Mutating a nanobody against a bacterial methylated-DNA--protein-cysteine methyltransferase

The target, a bacterial methylated-DNA--protein-cysteine methyltransferase, has the sequence: MENFKYSYLQSPIGKLLLVRSRKGLKHIVFERNILRFFHETNSKQDCNELIEDNTALELIKQQLEEYFCEKRYRFKIQLDISVPPFYLKVMQEVLTIPYGKVRSYKEIADRINNPKAFRAVGSANANNTIPIIIPCHRVICHSGALGGYGGGLKIKKYLLKNEGVI

The starting binder is a nanobody of 120 residues: EVQLVESGGGVVQPGGSLRLSCAASGFLLYKNFNYWYRQAAGIERELIAAIIRGNNPAYVDSVKGRFTISRDNSENTMYLQMNSLRAEDTGLYYCATILRRGSKGKEMYWGQGTLVTVSS

This is the structural model for those sequences.
Amino acid sequence: MENFKYSYLQSPIGKLLLVRSRKGLKHIVFERNILRFFHETNSKQDCNELIEDNTALELIKQQLEEYFCEKRYRFKIQLDISVPPFYLKVMQEVLTIPYGKVRSYKEIADRINNPKAFRAVGSANANNTIPIIIPCHRVICHSGALGGYGGGLKIKKYLLKNEGVI
Amino acid sequence: EVQLVESGGGVVQPGGSLRLSCAASGFLLYKNFNYWYRQAAGIERELIAAIIRGNNPAYVDSVKGRFTISRDNSENTMYLQMNSLRAEDTGLYYCATILRRGSKGKEMYWGQGTLVTVSS
Repeated sequence: MENFKYSYLQSPIGKLLLVRSRKGLKHIVFERNILRFFHETNSKQDCNELIEDNTALELIKQQLEEYFCEKRYRFKIQLDISVPPFYLKVMQEVLTIPYGKVRSYKEIADRINNPKAFRAVGSANANNTIPIIIPCHRVICHSGALGGYGGGLKIKKYLLKNEGVI
Repeated sequence: EVQLVESGGGVVQPGGSLRLSCAASGFLLYKNFNYWYRQAAGIERELIAAIIRGNNPAYVDSVKGRFTISRDNSENTMYLQMNSLRAEDTGLYYCATILRRGSKGKEMYWGQGTLVTVSS
């Protein structure tokens, strides 16, 4: 089994846990979820071992730092996304949302040619393993309401404000 | 033989502090993920803190900022410094680890627990 590498990044939204494989960035974990992440990962019988390696994540951390300082609007980072096919379709559409722009859950459902699936789009966003880079914070309700967010609404508001949306 | 032995529990007033210890034998703490759990009467055990390889602690929201987990590798002992204690922190505190043993399978290992009582 491949050993995954992890490192921490201090940020305006708290401590972030970054996890990568040889293929690319695999997880970004918000501070409130870090304990559960490690417990669940370490409890699985066939889990990959997590090894701290600050060098392996250095370039990814640089791009995130630049984003939080409003000096970066696009990421150039290889991603290792291992999710069910429907979730992958949603994440691929969410990746097309430009910095400073938003789309509704309904618009995402339409774009993946499944216009009745807007609740399922919400579920896919809630299971986004690489938030910020896959910008699920840019998906909001048609009404303009924020909807949910895996890191909590305080973080969603921060990211949208950082990007000039709100 | 894998053993985890907690100590340092006691009775303390609200706002007080306690330092719990977990002495490990039969394995090396620094090579593994190690946990503190607590259990209030009538409630399931609750994971509250972990210390991970490379000395990076993680906490649940209810204890973050008040509790500090640490490890002394030379003594093979981990600690839980508990500050600003509240009545809801009362409970039996366990250290735990997950180790791979034998030909397969991870097993959770527990200490016997140490009682913390926060009362006025």

The site comprises a helical stretch of the target (E31, R32, I34, L35, F38, H39, N42, S43), the following loop (K44, Q45, C47, E49) and strand residues (Y6, Y8, K15, L50, E52). Numbering is sequential along each chain and follows no antibody scheme, and residues belong to the binder unless assigned to the target. All structures and binding changes described here are computed predictions, not observations. The starting design, which has no reliably modelled pose, serves as the first lead.

(1) I52L+G105R improves predicted binding over the starting design. A defined pose emerges, with L52 in CDR2 resting against target F38 and R105 in CDR3 grazing target Q45. Leucine offers a suitable nonpolar surface to an aromatic ring, and arginine has a reach that glycine lacks, although their contributions cannot be separated. Both mutations are carried forward.

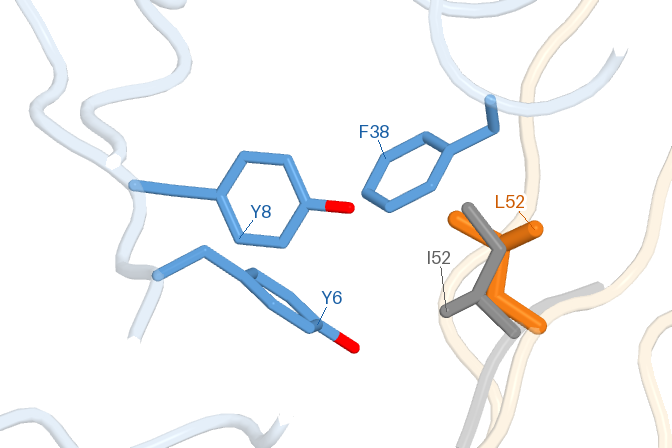
I52L is shown with target Y6, Y8 and F38, with the old side chain gray, the new one orange and target residues blue. These views use one predicted model apiece and draw its polar contacts as dashes; the text goes by what most predictions agree on, which may be fewer bonds.

(2) With A50M+R100N+K104Q, binding is expected to fall far below that of the current lead. In the lead, A50 in CDR2 lightly contacts target L35, while in CDR3, R100 hydrogen-bonds to the backbone of target Q45 and K104 grazes the same residue. The candidate cannot be placed reliably and is discarded. Methionine may crowd the helix, or asparagine may fall short of the loop.

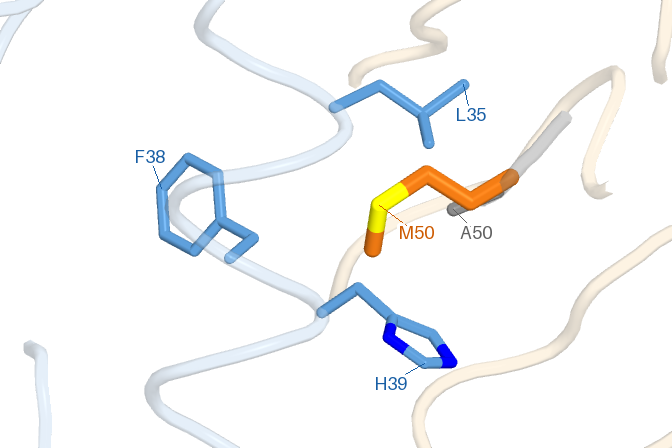
A50M is shown with target L35, F38 and H39.

(3) In terms of predicted binding, F33L+A50N is a large step backward from the current lead. F33 in CDR1 lies against target F38 and N42 in the lead, but the candidate has no dependable pose. Losing a ring beside target F38 and placing a polar amide near target L35 are both plausible costs.

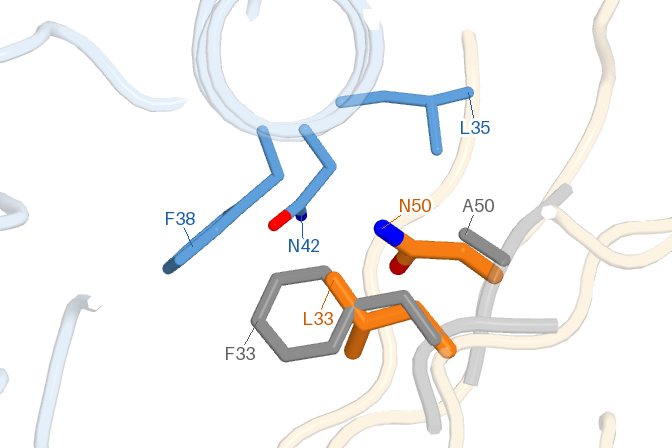
F33L+A50N is shown with target L35, F38 and N42.

(4) The next candidate carries K104N+R105Y, and the predicted outcome is a decline in binding. Both original CDR3 residues make only glancing contact with target Q45, yet replacing them leaves the pose uncertain. Such light contacts explain little, though the removal of positive charge may matter.

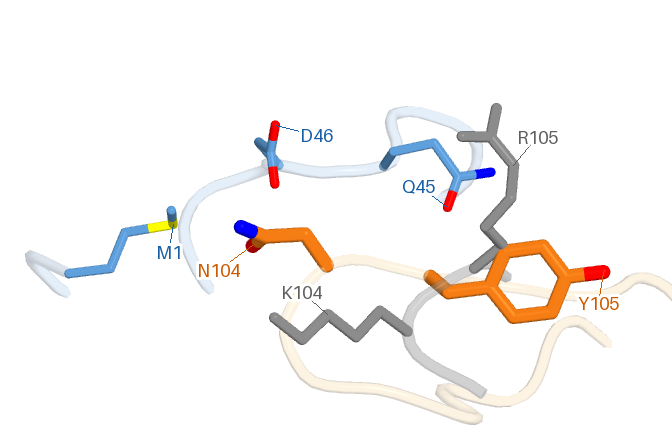
K104N+R105Y is laid onto the earlier design's pose, with target M1, Q45 and D46.

(5) N56H+R105Y gives poorer predicted binding than the current lead. N56 in CDR2 sits against target Y8 and hydrogen-bonds to target E52, an arrangement that the bulkier histidine may not reproduce. No clear pose results, and because the previous candidate shares R105Y, the decline cannot be assigned to histidine alone.

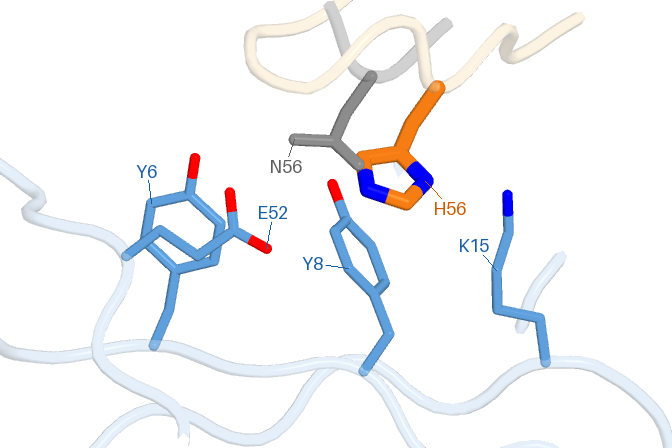
N56H is shown with target Y6, Y8, K15 and E52.

(6) With N56D+M108Q, binding is expected to increase relative to the current lead. D56 stays against target Y8 but loses the hydrogen bond to target E52, while Q108 in CDR3 brushes target H39 much as methionine does. These contacts do not account for the gain. Both mutations are retained in the new lead.

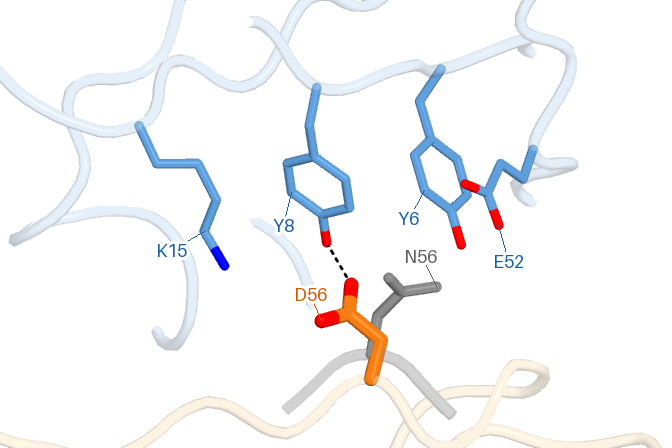
N56D is shown with target Y6, Y8, K15 and E52.

(7) In modelled binding, F33N+A58I+R105Y+K106Y is a large step down from the current lead. In the lead, A58 in CDR2 meets target L35 and R105 now rests on target Q45. K106 hydrogen-bonds to the backbone of target N42 and K44, and through its own backbone to target Q45. Lysine's flexible, positive side chain suits the carbonyls exposed at a helix end, and tyrosine may substitute poorly. The candidate lacks a reliable pose, but it also loses the F33 ring, so no single cause is established.

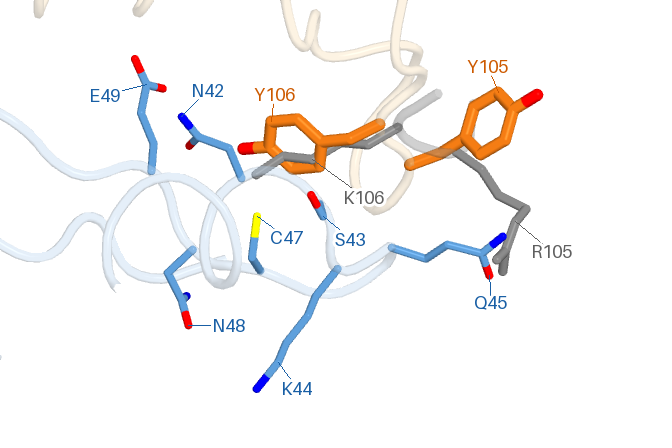
R105Y+K106Y is shown with target N42, S43, K44, Q45 and neighbouring residues.

(8) The binder receives Y35N+L52V+K106Y, and predicted binding declines sharply. In the lead, Y35 in CDR1 lies against target H39 and hydrogen-bonds to target N42, while L52 meets target F38. The shorter replacements may leave gaps along the helix just as K106Y disturbs the bonds at its end. No convincing pose remains.

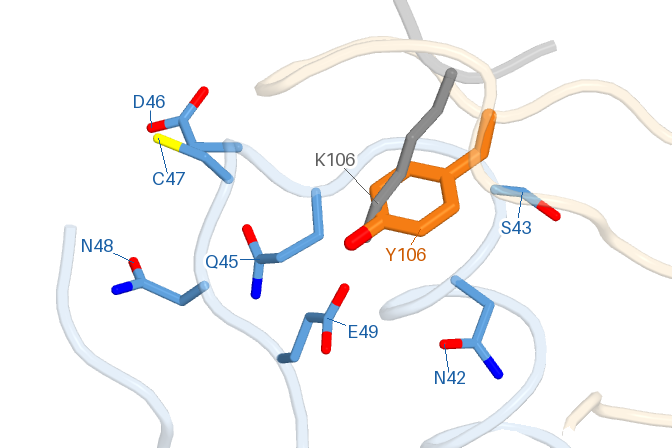
K106Y is shown with target N42, S43, Q45 and adjoining loop residues.

(9) F33W+Y35R+R105G yields much poorer predicted binding than the current lead. The original side chains together cover target F38, H39, N42 and Q45, and without them the placement is uncertain. Tryptophan may be too large for position 33, arginine lacks the tyrosine ring, and glycine offers no side chain to the loop. Keeping position 33 aromatic is not sufficient in this combination.

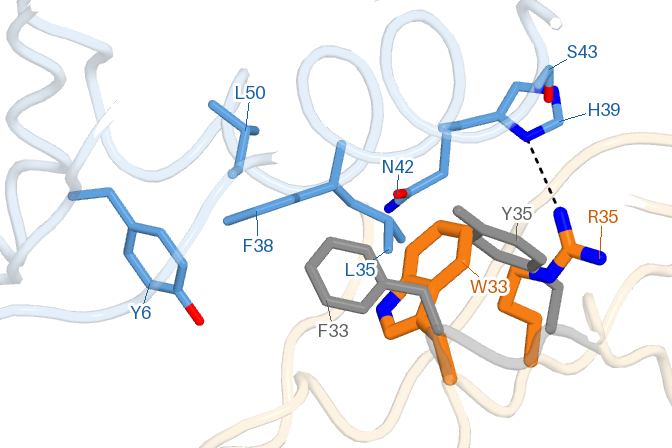
F33W+Y35R is shown with target residues including L35, F38, H39 and N42.

(10) With D56N+R100N+K106D, binding is expected to decrease greatly relative to the current lead. The pose is again unresolved. Asparagine at 56 is compatible with an earlier lead, so suspicion falls on R100 and K106, which both bond to the target backbone. Their replacements are shorter, and an aspartate side chain cannot ordinarily donate a hydrogen bond to a carbonyl.

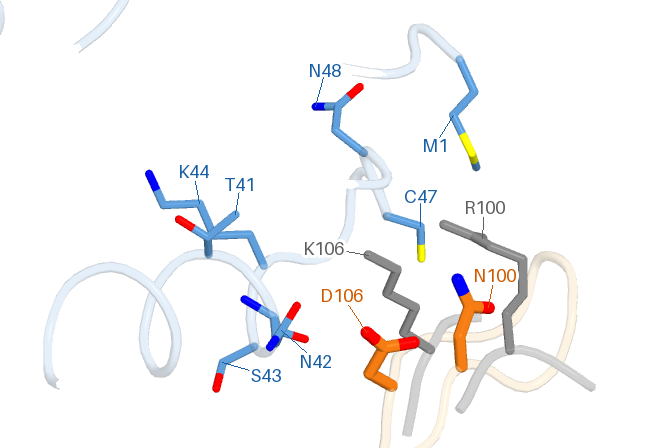
R100N+K106D is shown with target residues including N42, S43 and K44.

(11) For predicted binding, D56G+Y59R+Q108M is a major setback from the current lead. The pose shifts: position 56 loses target Y8, position 59 trades a faint contact with target L35 for one with target Y8, and M108 settles against target H39. R53 gains packing with target E49, and V60 with target I34 and L35. These gains apparently fail to offset the losses, which include A58 against target L35 and the hydrogen bond from R53 to the backbone of target L50.

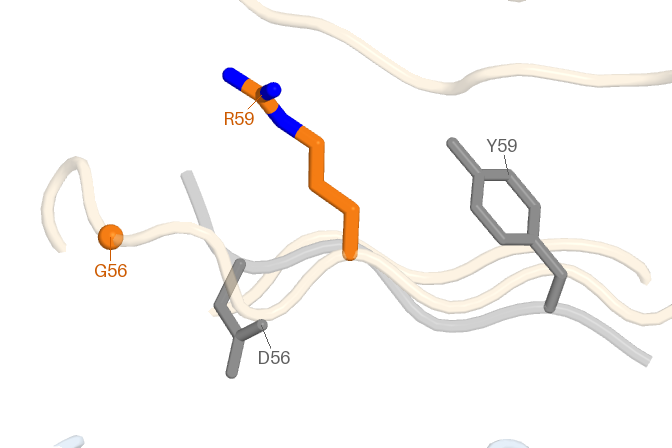
D56G+Y59R is shown with the old binder laid onto the new pose and no target residue near enough to draw.

(12) The next candidate carries K31R+N32Y+F33Y+G54N, and the predicted outcome is a large improvement in binding. Where glycine has no lasting contact, N54 in CDR2 hydrogen-bonds to target Y6 and E52, and D56 gains a bond to target Y6. Y33 keeps target N42 but not F38, R53 loses its bond to the backbone of target L50, and positions 31 and 32 remain without stable contacts. An amide that both donates and accepts hydrogen bonds suits these strands, making N54 a likely, though unisolated, contributor. All four mutations are carried forward.

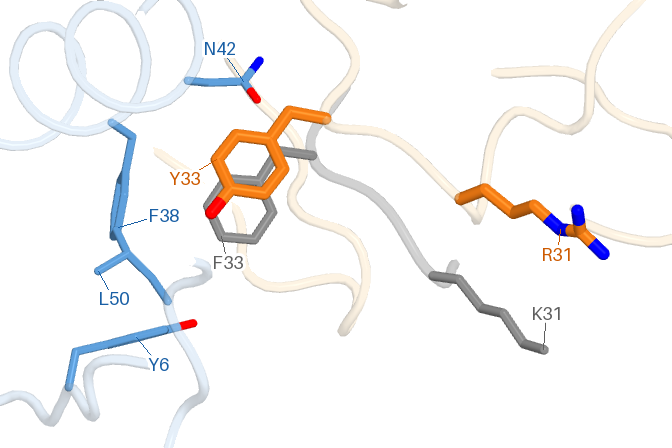
K31R+F33Y is shown with target Y6, F38, N42 and L50.

(13) Y33T+D56E+Y59F+K106N gives far poorer predicted binding than the current lead. No trustworthy pose is found. Threonine removes the ring lying on target N42, and asparagine shortens the reach of position 106 toward the target backbone. D56 bonds to target Y6 and Y8 close to the like charge of target E52, so a longer glutamate may disrupt those bonds or add repulsion. Y59 only skims target L35, leaving its role unclear.

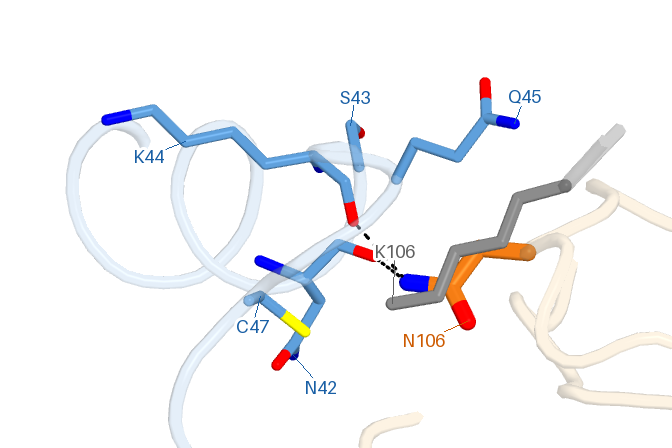
K106N is shown with target N42, S43, K44, Q45 and C47.

(14) With L99I+K104G, binding is expected to decrease relative to the current lead. Neither CDR3 position holds a persistent target contact before or after, which suggests an indirect effect. D56 loses its hydrogen bonds to target Y6 and Y8, and K106 its packing against target Q45. A new contact from Y33 to target F38 and a salt bridge from D61 to target R32 appear not to compensate.

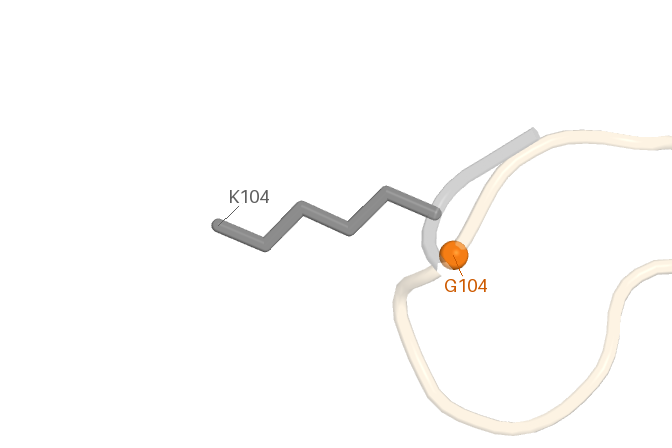
K104G is shown with the old binder laid onto the new pose and no target residue within drawing range.

(15) In terms of computed binding, R53P+R101V+S103P+K104S is a step backward from the current lead. Proline removes the salt bridge between R53 and target E49, a plausible cost. Positions 101 and 103 stay off the target, while S104 grazes target Q45 and Y33 gains target F38. The R100 bond and K106 packing to target Q45 also disappear, as does a Q108 hydrogen bond to target H39, so a reshaped CDR3 may contribute.

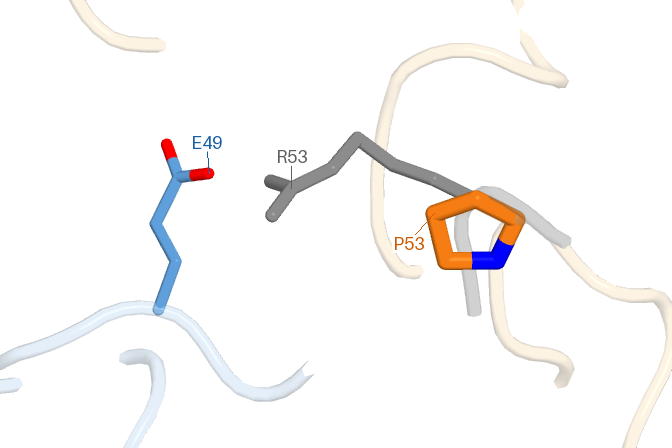
R53P is shown with target E49.

(16) The binder receives N55G+P57T+K104G, and predicted binding improves. Positions 55 and 104 make no lasting target contact in either form, T57 newly brushes target K15, and Y33 gains packing against target F38. Glycine and the removal of proline may let CDR2 settle more favorably, although the contacts say little. K104G also occurs in candidate 14, so it does not decide the outcome alone. All three mutations are kept.

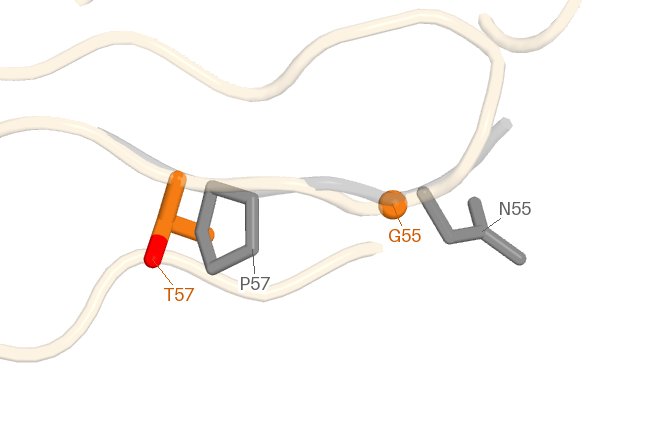
N55G+P57T is shown with no target residue close enough to draw.

Candidate 16 is the best design overall, accumulating the mutations of candidates 1, 6, 12 and 16. It has a confidently modelled interface and is predicted to bind far better than the starting design.

Its sequence is: EVQLVESGGGVVQPGGSLRLSCAASGFLLYRYYNYWYRQAAGIERELIAAILRNGDTAYVDSVKGRFTISRDNSENTMYLQMNSLRAEDTGLYYCATILRRGSGRKEQYWGQGTLVTVSS

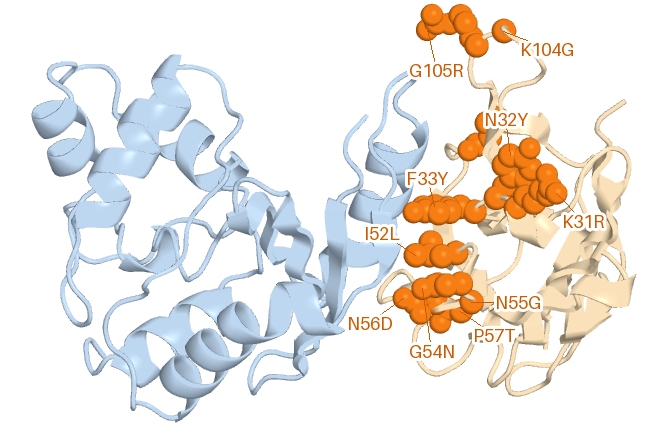
The whole final complex is shown with the target pale blue, the binder pale orange and side chains that differ from the start as orange spheres.

The predictions favor a binder that engages the target's helix, loop and strands together. Along the helix they favor aromatic and nonpolar side chains: Y33 and L52 against target F38, Y35 and framework L47 against target H39, A58 against target I34 and L35, and I98 against target S43. Polar contacts supplement this packing, with Y35 bonding to target N42, Y37 and Q108 to target H39, and K64 forming a salt bridge with target E31.

At the helix end and loop, they favor long, basic side chains, with R100 and K106 bonding to the target backbone and R105 lying against target Q45. On the strand side, they favor short polar residues, N54 for target Y6 and E52 and D56 for target Y6 and Y8, beside a positive R53 for target E49.

The predictions disfavor combinations that remove the rings at 33 or 35, enlarge A50, or replace the basic residues at 53, 100, 105 or 106. Since every candidate carries several mutations, these preferences for individual positions remain inferences.